# Reading the binder surface of a ubiquitin-like target, one substitution at a time

The surface covered here is a face of exposed strands, partly greasy and partly positively charged, with loops around its edge. It belongs to a putative ubiquitin from Mesangiospermae, the flowering-plant group; ubiquitin is the small protein that cells attach to other proteins as a tag. The binder is a nanobody, a single antibody domain that reaches its target mainly through three loops, CDR1, CDR2 and CDR3. Every structure and every binding effect below was computed, not measured.

Target sequence: MMLIFIKTMESKVIPLRVKSSDTIDSVKEKIFDKEKYQVNDQRLIFSGKQLDDCQTIANYNIQEKSTIHLILRTIGD

Starting binder sequence: QVQLVESGGGLVQAGGSLRLSCAASGYTDSIFRMGWFRQAPGKEREGVAAMFLHDGGPLYADSVKGRFTISRDKGKNTVYLQMDSLKPEDTATYYCAALVLTDEDQISYQWGQGTQVTVSS

Predicted starting complex, target first:
């Protein structure tokens, strides 16, 4: 388990425990469990790349204490 | 830095059409979403249409669904807003907006200067 940070456009920081083998869609489910943002509305950004649901944390070389940006798919954002 | 230039605004009769363009320049690899907002006098700025540049279909405000279409040039950082069946209520300044990752590792909007759309009855 490693600690990562999910940062929203409003600069809210959400700490999250993940495994390097976790898929991006499973990370989105963890975010939904904590914050109730719908999974289908979530877009995650790391190192200038939008993260693909089927890939893993390890595939993107995301490490301990990395910050991942969260953008919501809504018209007002 | 990203710079946005809108064009295509003007005066049109109700029921008419206009096509807005927004060209992005600068560090455009940092753009994740482009779209259009509008602001009428005395009203709050509201989102009109948007698209994510990497996935998903377009998003529209309910008030413009079926009348407005957002699109982009393939492989380019230019987006368009085709506005059909225009109504006097569509009268506003239309702003292009790009959601970007800044040098300080923050996600924020960059805004164009706006283009006026006036729909006469």

Residues are numbered sequentially along each chain. On the target, I45 and I71 offer greasy strand surface, R43 and H69 sit on strands beside them, and M9, G48, Q50, R73, T74 and I75 lie in loops. In the starting model, binder F32 and R33 (CDR1) touch I45, G48 and the T74–I75 stretch. Binder F52, H54, D55, G57 and L59 (CDR2) cover R43, Q50, I71, R73 and T74. Binder L99, D105, I107 and Y109 (CDR3) meet M9, H69 and I71, while Q106 bonds to K7.

Each candidate below changes the template, meaning the best design so far. Try answering before reading the result.

1. The first candidate makes three substitutions: F to W at position 52 and P to T at position 58, both in CDR2, and S to V at position 108 in CDR3. Does the binder become less sticky toward the target?

Result: Yes, much less sticky, by prediction, so the template stays as it was. In the template, F52 lies against the target's R43, I71 and R73, P58 only grazes R73, and S108 has no steady contact. The candidate has no reliable predicted placement on the target. The contacts don't say why, and with three substitutions made together, none can be singled out.

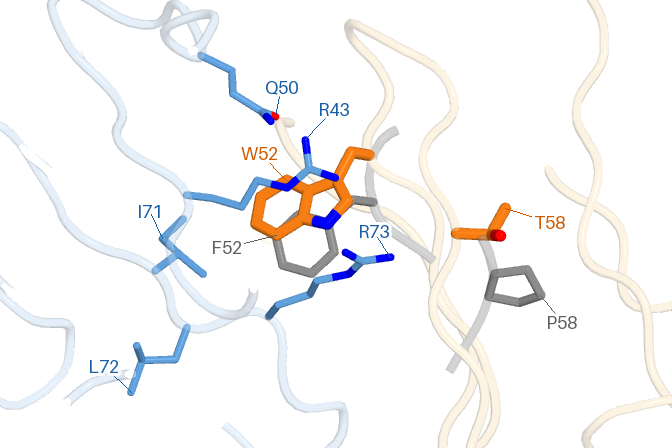
Close-up of F52W and P58T near target residues R43, Q50, I71, L72 and R73, with the old side chains in gray, the new ones in orange and the target's residues in blue. Here and below, any dashes link polar atoms that lie close in one sampled model; the text counts only contacts that most of the models share.

2. Claim: the candidate with A to Y at position 50, in CDR2, and the template bind the target about equally. True or false?

Result: False; the candidate is predicted to bind much worse, and the template is kept. A50 is a small residue that just brushes the target's I75. With tyrosine there, the model no longer settles on a dependable placement. This substitution was made alone, so the predicted loss belongs to it. A likely reason is size: a large aromatic ring may not fit where a single methyl group did.

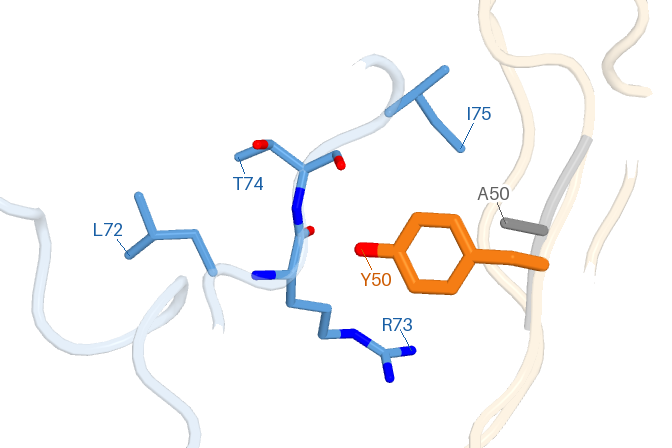
Close-up of A50Y near target residues L72, R73, T74 and I75.

3. Choose one label, beneficial, detrimental or neutral, for this CDR2 trio: F to W at position 52, H to R at position 54, and G to D at position 57.

Result: Beneficial, by prediction, and this candidate becomes the template. W52 still covers the target's R43 and I71, though not R73. H54 only rested on Q50; R54 does that too, and its side chain also bonds to the backbone of Q50 and forms a salt bridge with D52. G57 had a backbone hydrogen bond to R73, whereas D57 forms salt bridges with R43 and R73. Binder D55 gives up its contacts with R43 and Q50. Matching opposite charges probably helps, but the three substitutions share the credit. Tryptophan at 52 also appeared in the first candidate, so that failure did not rule it out.

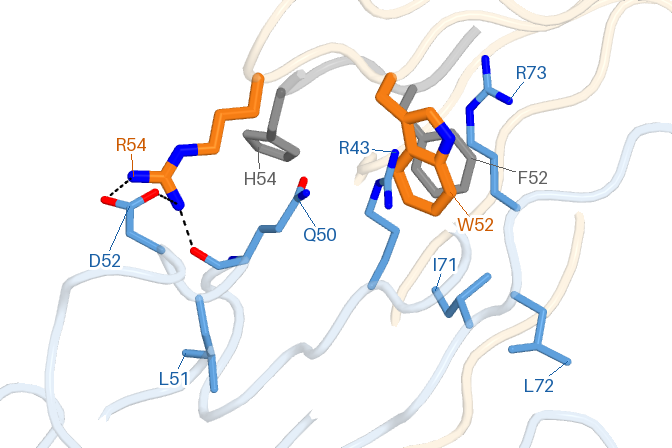
Close-up of F52W and H54R near target residues R43, Q50, L51, D52, I71, L72 and R73.

4. I hope you don't mind my asking, but does changing R to E at position 33 in CDR1, together with P to T at position 58 in CDR2, reduce how well the binder holds onto the target?

Result: No, the hold is predicted to become much firmer, and both substitutions are carried forward. The R33 side chain had a hydrogen bond to the backbone of the target's T74; E33 has no steady contact at all. T58 keeps the backbone hydrogen bond to R73 that P58 had. Nearby, W52 gains packing and a hydrogen bond with Q50. One possible reason is charge: the target's R43 and R73 are positive, so an acidic residue may suit this area better than another arginine. The pair was tested together, so the split between them is unknown.

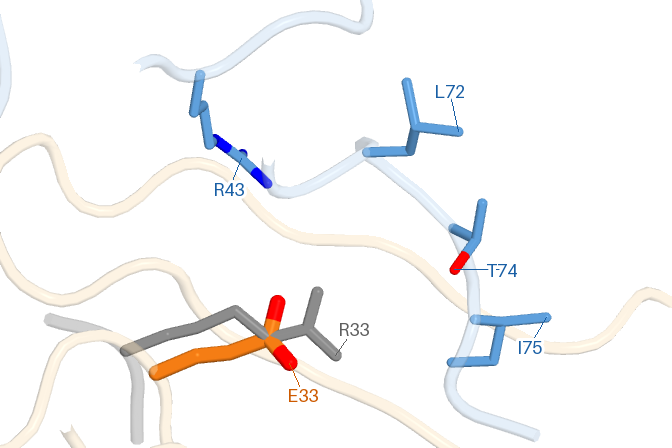
Close-up of R33E near target residues R43, L72, T74 and I75.

5. Does changing E to L at position 33 in CDR1 and Y to R at position 109 in CDR3 do anything to binding at all?

Result: Yes, it is predicted to weaken it greatly, so the template does not change. E33 had no steady contact to lose, while the ring of Y109 lay against the target's M9. The candidate has no trustworthy placement. Arginine is probably a poorer partner for greasy M9 than an aromatic ring, though leucine at 33 may share the blame.

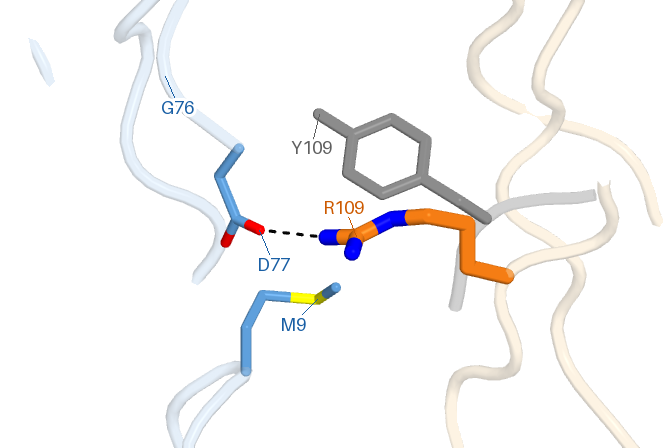
Close-up of Y109R near target residues M9, G76 and D77.

6. With T to S at position 58 in CDR2 and L to K at position 101 in CDR3, does the binder become less sticky toward the target?

Result: Yes, much less sticky, by prediction, and the template stands. T58 meets the target's R73 through its backbone, and L101 only skims G48 and H69. Neither contact looks large enough to account for losing a dependable placement altogether. The contacts leave this result unexplained, and the two substitutions cannot be separated.

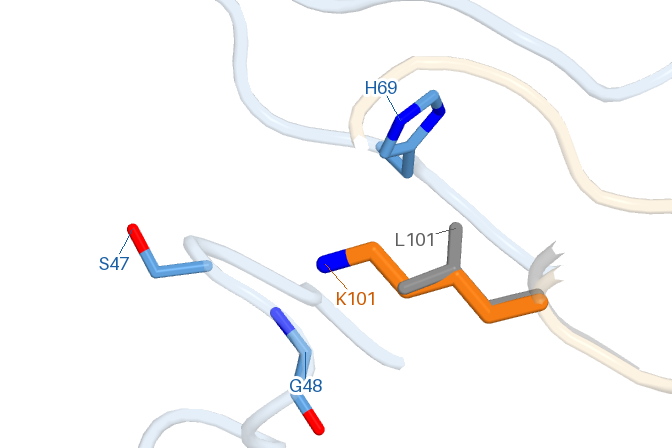
Close-up of L101K, laid onto the earlier design's pose, near target residues S47, G48 and H69.

7. Claim: the candidate with L to I at position 99, in CDR3, and the template bind the target about equally. True or false?

Result: False; the candidate is predicted to bind better, and it becomes the new template. I99 touches the same target residues as L99 did, M9 and I71. The differences appear elsewhere: binder E33 now forms a salt bridge with R43, and framework residue F37 reaches D77, while D105 loses one of its hydrogen bonds to H69. Isoleucine is as greasy as leucine but branched differently, so a small change in fit may be responsible. Here the substitution stands alone and earns the predicted gain.

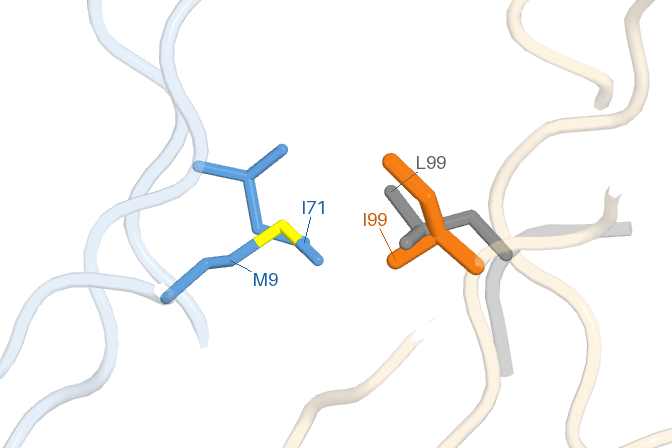
Close-up of L99I near target residues M9 and I71.

8. Choose one label, beneficial, detrimental or neutral, for three neighbouring CDR3 substitutions: I to S at position 107, S to E at position 108, and Y to N at position 109.

Result: Detrimental, and strongly so, by prediction; the template is unchanged. I107 covered the target's M9, H69 and I71. Y109 lay against M9 and D77, and its side chain bonded to the backbone of G76. S108 merely grazed M9. The candidate finds no dependable placement. The likely reason is that small polar side chains cannot replace the greasy and aromatic surface lost at 107 and 109, though the trio was tested only as a group.

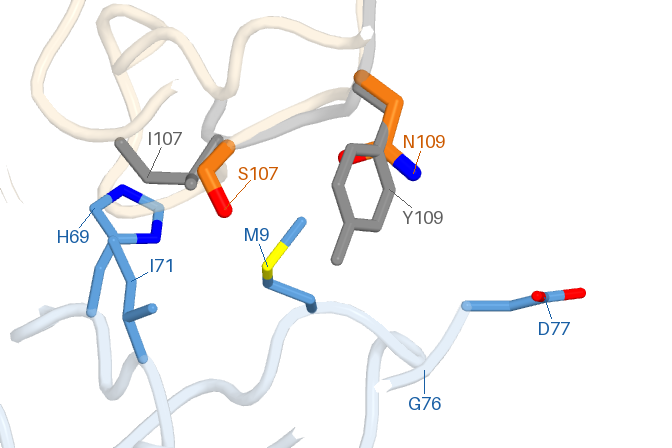
Close-up of I107S and Y109N, laid onto the earlier design's pose, near target residues M9, H69, I71, G76 and D77.

9. Would you say that R to Y at position 54 and L to F at position 59, both in CDR2, plus L to N at position 101 in CDR3, reduce how well the binder holds onto the target?

Result: Yes, the hold is predicted to be much reduced, so nothing is carried forward. Y54 still rests on the target's Q50 and bonds to D52, but the salt bridge with D52 and the hydrogen bonds to Q50 are gone. F59 keeps R73 and I75 but loses T74, and N101 skims G48 just as L101 did. Binder F37 also loses G76 and D77, while I107 gains I45. Losing the positive charge opposite D52 may matter, but the other two substitutions could contribute.

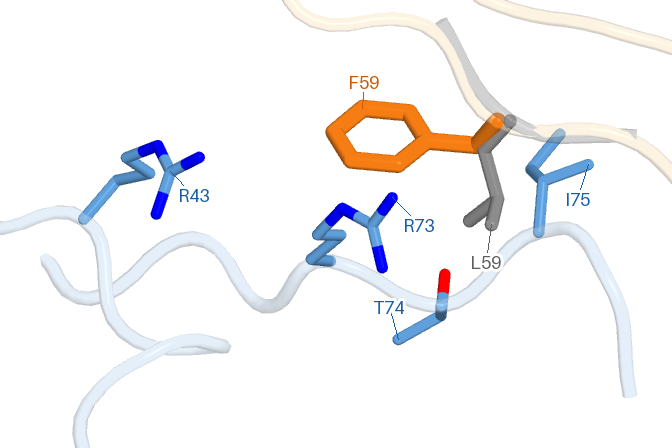
Close-up of L59F near target residues R43, R73, T74 and I75.

10. Does changing E to W at position 33 in CDR1 and I to V at position 99 in CDR3 do anything to binding at all?

Result: Yes, it is predicted to weaken it greatly, and the template stays. W33 lies against the target's R73, but the salt bridge between E33 and R43 is gone. V99 keeps both of its predecessor's contacts, M9 and I71, and F37 lets go of D77. Losing the acidic group beside R43 is a plausible cause, although valine's smaller size could also play a part.

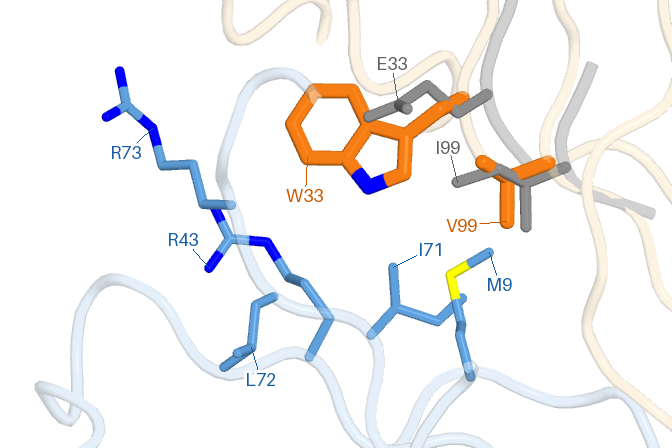
Close-up of I99V and E33W near target residues M9, R43, I71, L72 and R73.

11. With R to K at position 54 in CDR2 and S to V at position 108 in CDR3, does the binder become less sticky toward the target?

Result: No, it is predicted to be about equally sticky, and the template is retained. K54 still rests on the target's Q50 but loses the hydrogen bonds there and the salt bridge with D52. V108 grazes M9, as S108 did. Elsewhere, E33 trades its salt bridge with R43 for one with R73, and W52 also reaches R73, while F32 loses G48 and T58 loses its backbone bond to R73. These gains and losses may roughly cancel.

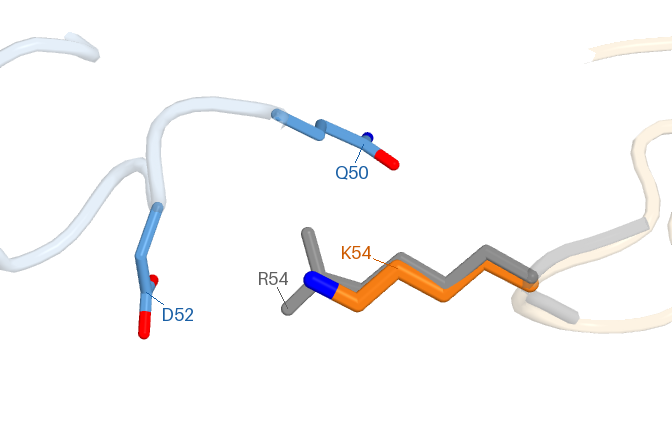
Close-up of R54K near target residues Q50 and D52.

12. Claim: the candidate with L to Y at position 59 in CDR2, and I to T at position 99 and Y to F at position 109 in CDR3, binds about as well as the template. True or false?

Result: False; it is predicted to bind much worse, and the template holds its place. L59 covered the target's R73, T74 and I75, I99 covered M9 and I71, and Y109 touched M9 and D77 while bonding to the backbone of G76. None of this survives in a dependable placement. Phenylalanine lacks tyrosine's hydroxyl, so it cannot make that side-chain bond to G76, but this is only one possible contributor among three.

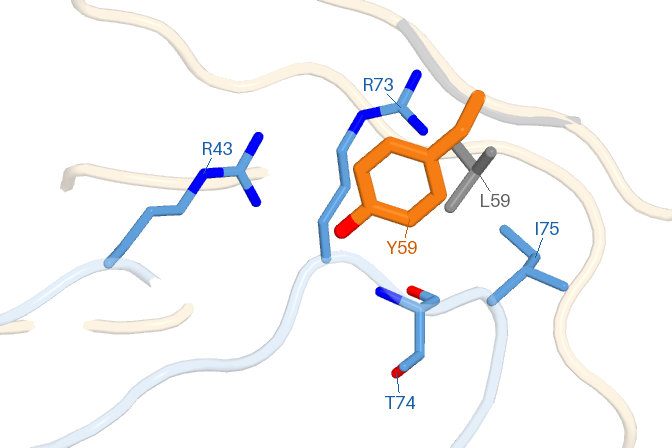
Close-up of L59Y, laid onto the earlier design's pose, near target residues R43, R73, T74 and I75.

13. Choose one label, beneficial, detrimental or neutral, for W to E at position 52 in CDR2 combined with I to Q at position 107 in CDR3.

Result: Detrimental, and strongly so, by prediction; the template remains. W52 spanned the target's R43, I45, Q50 and I71 and bonded to Q50, while I107 covered M9, H69 and I71. The candidate has no dependable placement. Both new side chains are polar, and probably poor company for the greasy I45, I71 and M9. Which of the two does more harm is not shown.

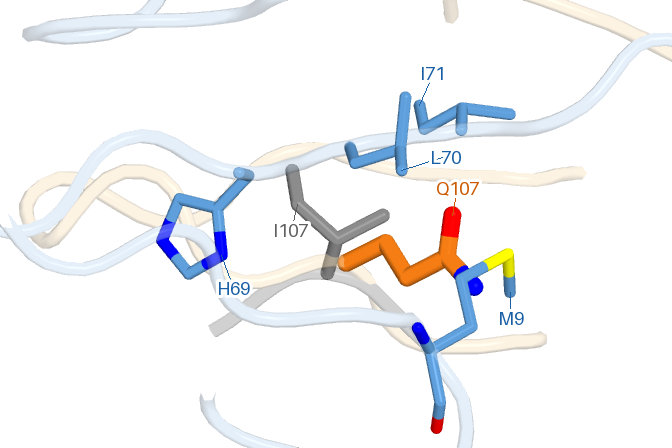
Close-up of I107Q, laid onto the earlier design's pose, near target residues M9, H69, L70 and I71.

14. May I ask whether I to L at position 107 and Y to D at position 109, both in CDR3, reduce how well the binder holds onto the target?

Result: Yes, the hold is predicted to be much reduced, and the template is not replaced. L107 keeps every contact of I107: the target's M9, H69 and I71. D109 only grazes M9, and the contacts with D77 and G76 vanish. The whole binder shifts, with F37 losing G76 and D77, and R54 losing its bond to the backbone of Q50. Placing a negative aspartate near the target's negative D77 is a likely problem, though the leucine is not cleared.

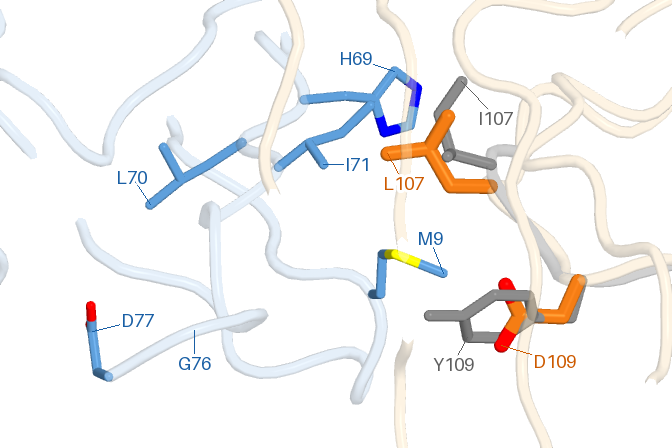
Close-up of I107L and Y109D near target residues M9, H69, L70, I71, G76 and D77.

15. Does changing F to D at position 32, in CDR1, do anything to binding at all?

Result: Yes, it is predicted to weaken it greatly, so F32 stays in the template. Its ring lay against the target's I45, G48 and I71, and with aspartate no dependable placement remains. A small charged side chain probably cannot replace an aromatic ring on this greasy patch. No other substitution was made, so the predicted loss is due to this one.

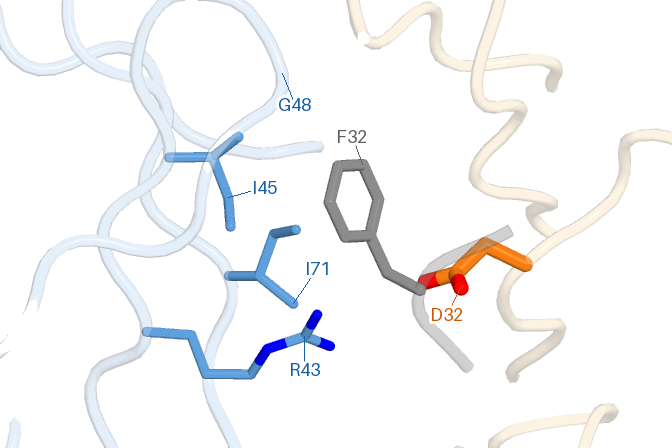
Close-up of F32D near target residues R43, I45, G48 and I71.

16. With T to D at position 58 and L to V at position 59, both in CDR2, does the binder become less sticky toward the target?

Result: Yes, less sticky, by prediction, and the template is kept. D58 retains the backbone hydrogen bond to the target's R73. V59 still touches R73 and I75 but loses T74, perhaps because valine is shorter than leucine. Further off, F32 loses I71, F37 loses D77, and R54 loses its bond to the backbone of Q50. The two substitutions were not tested apart.

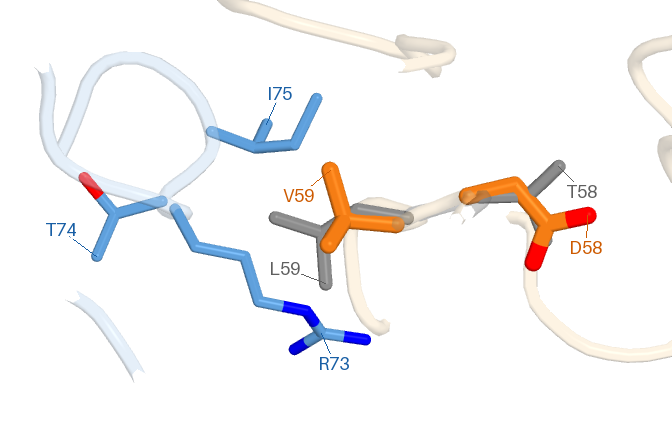
Close-up of L59V and T58D near target residues R73, T74 and I75.

17. Claim: the candidate with only L to Y at position 59, in CDR2, and the template bind the target about equally. True or false?

Result: False; the candidate is predicted to bind much worse, and L59 remains. Y59 keeps the contacts with the target's R73, T74 and I75, and even adds R43. Yet E33 loses its salt bridge with R43, and F37 loses D77. The bulkier ring may crowd R43 away from E33. More contacts at one position, then, need not mean a better predicted binder.

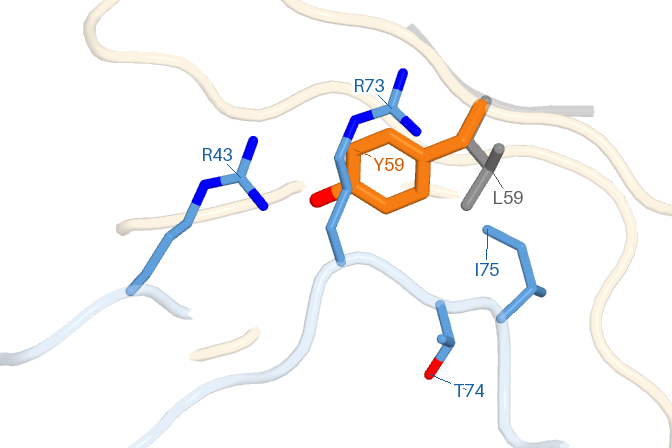
Close-up of L59Y near target residues R43, R73, T74 and I75.

18. Choose one label, beneficial, detrimental or neutral, for D to P at position 57 in CDR2 combined with I to L at position 107 in CDR3.

Result: Detrimental, and strongly so, by prediction; the template is unchanged. D57 held salt bridges with the target's R43 and R73, and I107 covered M9, H69 and I71. The candidate has no dependable placement. Proline has no charge to pair with the two arginines, which is a likely part of the loss, but leucine at 107 came along too.

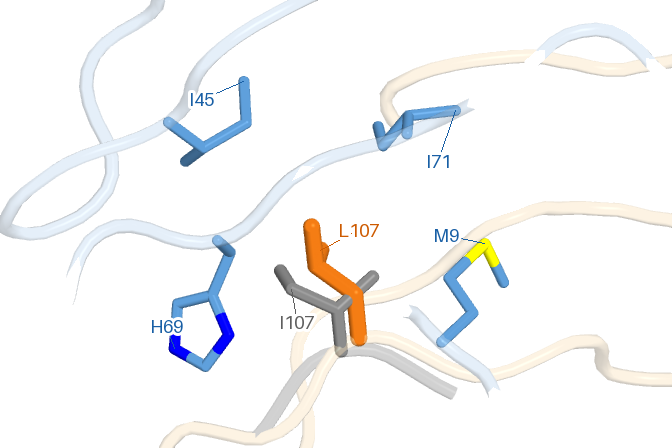
Close-up of I107L near target residues M9, I45, H69 and I71.

19. Does changing W to Q at position 52, in CDR2, reduce how well the binder holds onto the target?

Result: Yes, the hold is predicted to be much reduced, and W52 stays. The tryptophan lay across the target's R43, I45, Q50 and I71 and bonded to Q50; with glutamine, no dependable placement is left. Glutamine is polar and lacks the broad aromatic surface, which probably explains the loss. This substitution was made alone, so the importance of position 52 is clear within the model.

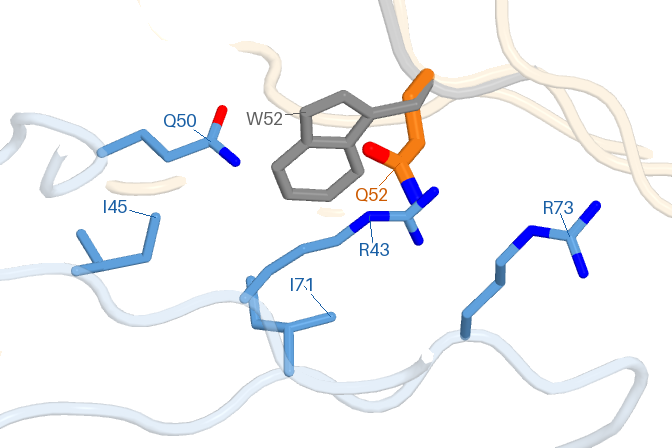
Close-up of W52Q, laid onto the earlier design's pose, near target residues R43, I45, Q50, I71 and R73.

The overall best is the template formed by the seventh candidate. It carries R33E, F52W, H54R, G57D, P58T and L99I, and is predicted to bind far better than the start.

Final binder sequence: QVQLVESGGGLVQAGGSLRLSCAASGYTDSIFEMGWFRQAPGKEREGVAAMWLRDGDTLYADSVKGRFTISRDKGKNTVYLQMDSLKPEDTATYYCAAIVLTDEDQISYQWGQGTQVTVSS

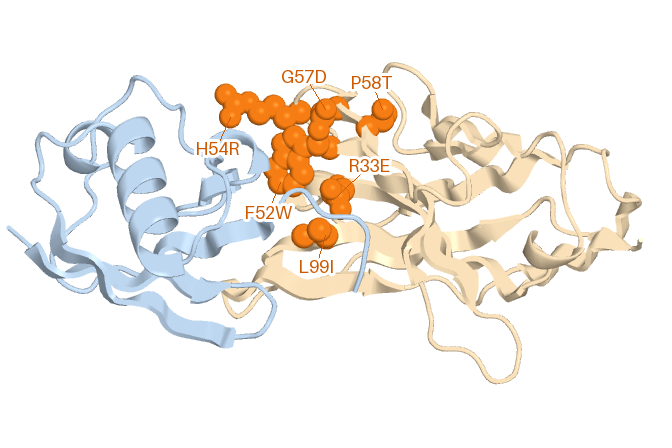
The whole final complex, with the target in pale blue, the binder in pale orange and the side chains that differ from the start as orange spheres.

What does this target want from a binder? The predictions favor aromatic side chains over the greasy strand face: F32 and W52 both meet I45 and I71, and the single changes F32D and W52Q were each heavily penalized.

Around that patch, they favor charges opposite to the target's. Acidic E33 and D57 suit R43 and R73, and a basic residue at 54 suits Q50 and D52. Lysine there scored about as well as arginine, although it was tested alongside another change. The support for 33 and 57 also comes from combined substitutions.

At the M9 side, the predictions favor isoleucine at 99, a gain seen in isolation, and greasy isoleucine at 107. Polar replacements at 107 failed only in company, and leucine there remains unresolved. Tyrosine at 109 offers both a ring and a bond to the backbone of G76; arginine, asparagine, phenylalanine and aspartate all appeared in failing combinations.

Size matters too. Keep position 50 small and position 59 leucine, since tyrosine alone was strongly unfavorable at either. Positions 58 and 101 are less clear, because their changes were never tested alone. What to avoid, then, is polar or charged side chains on the greasy patch, bulk where space is tight, and like charges facing each other.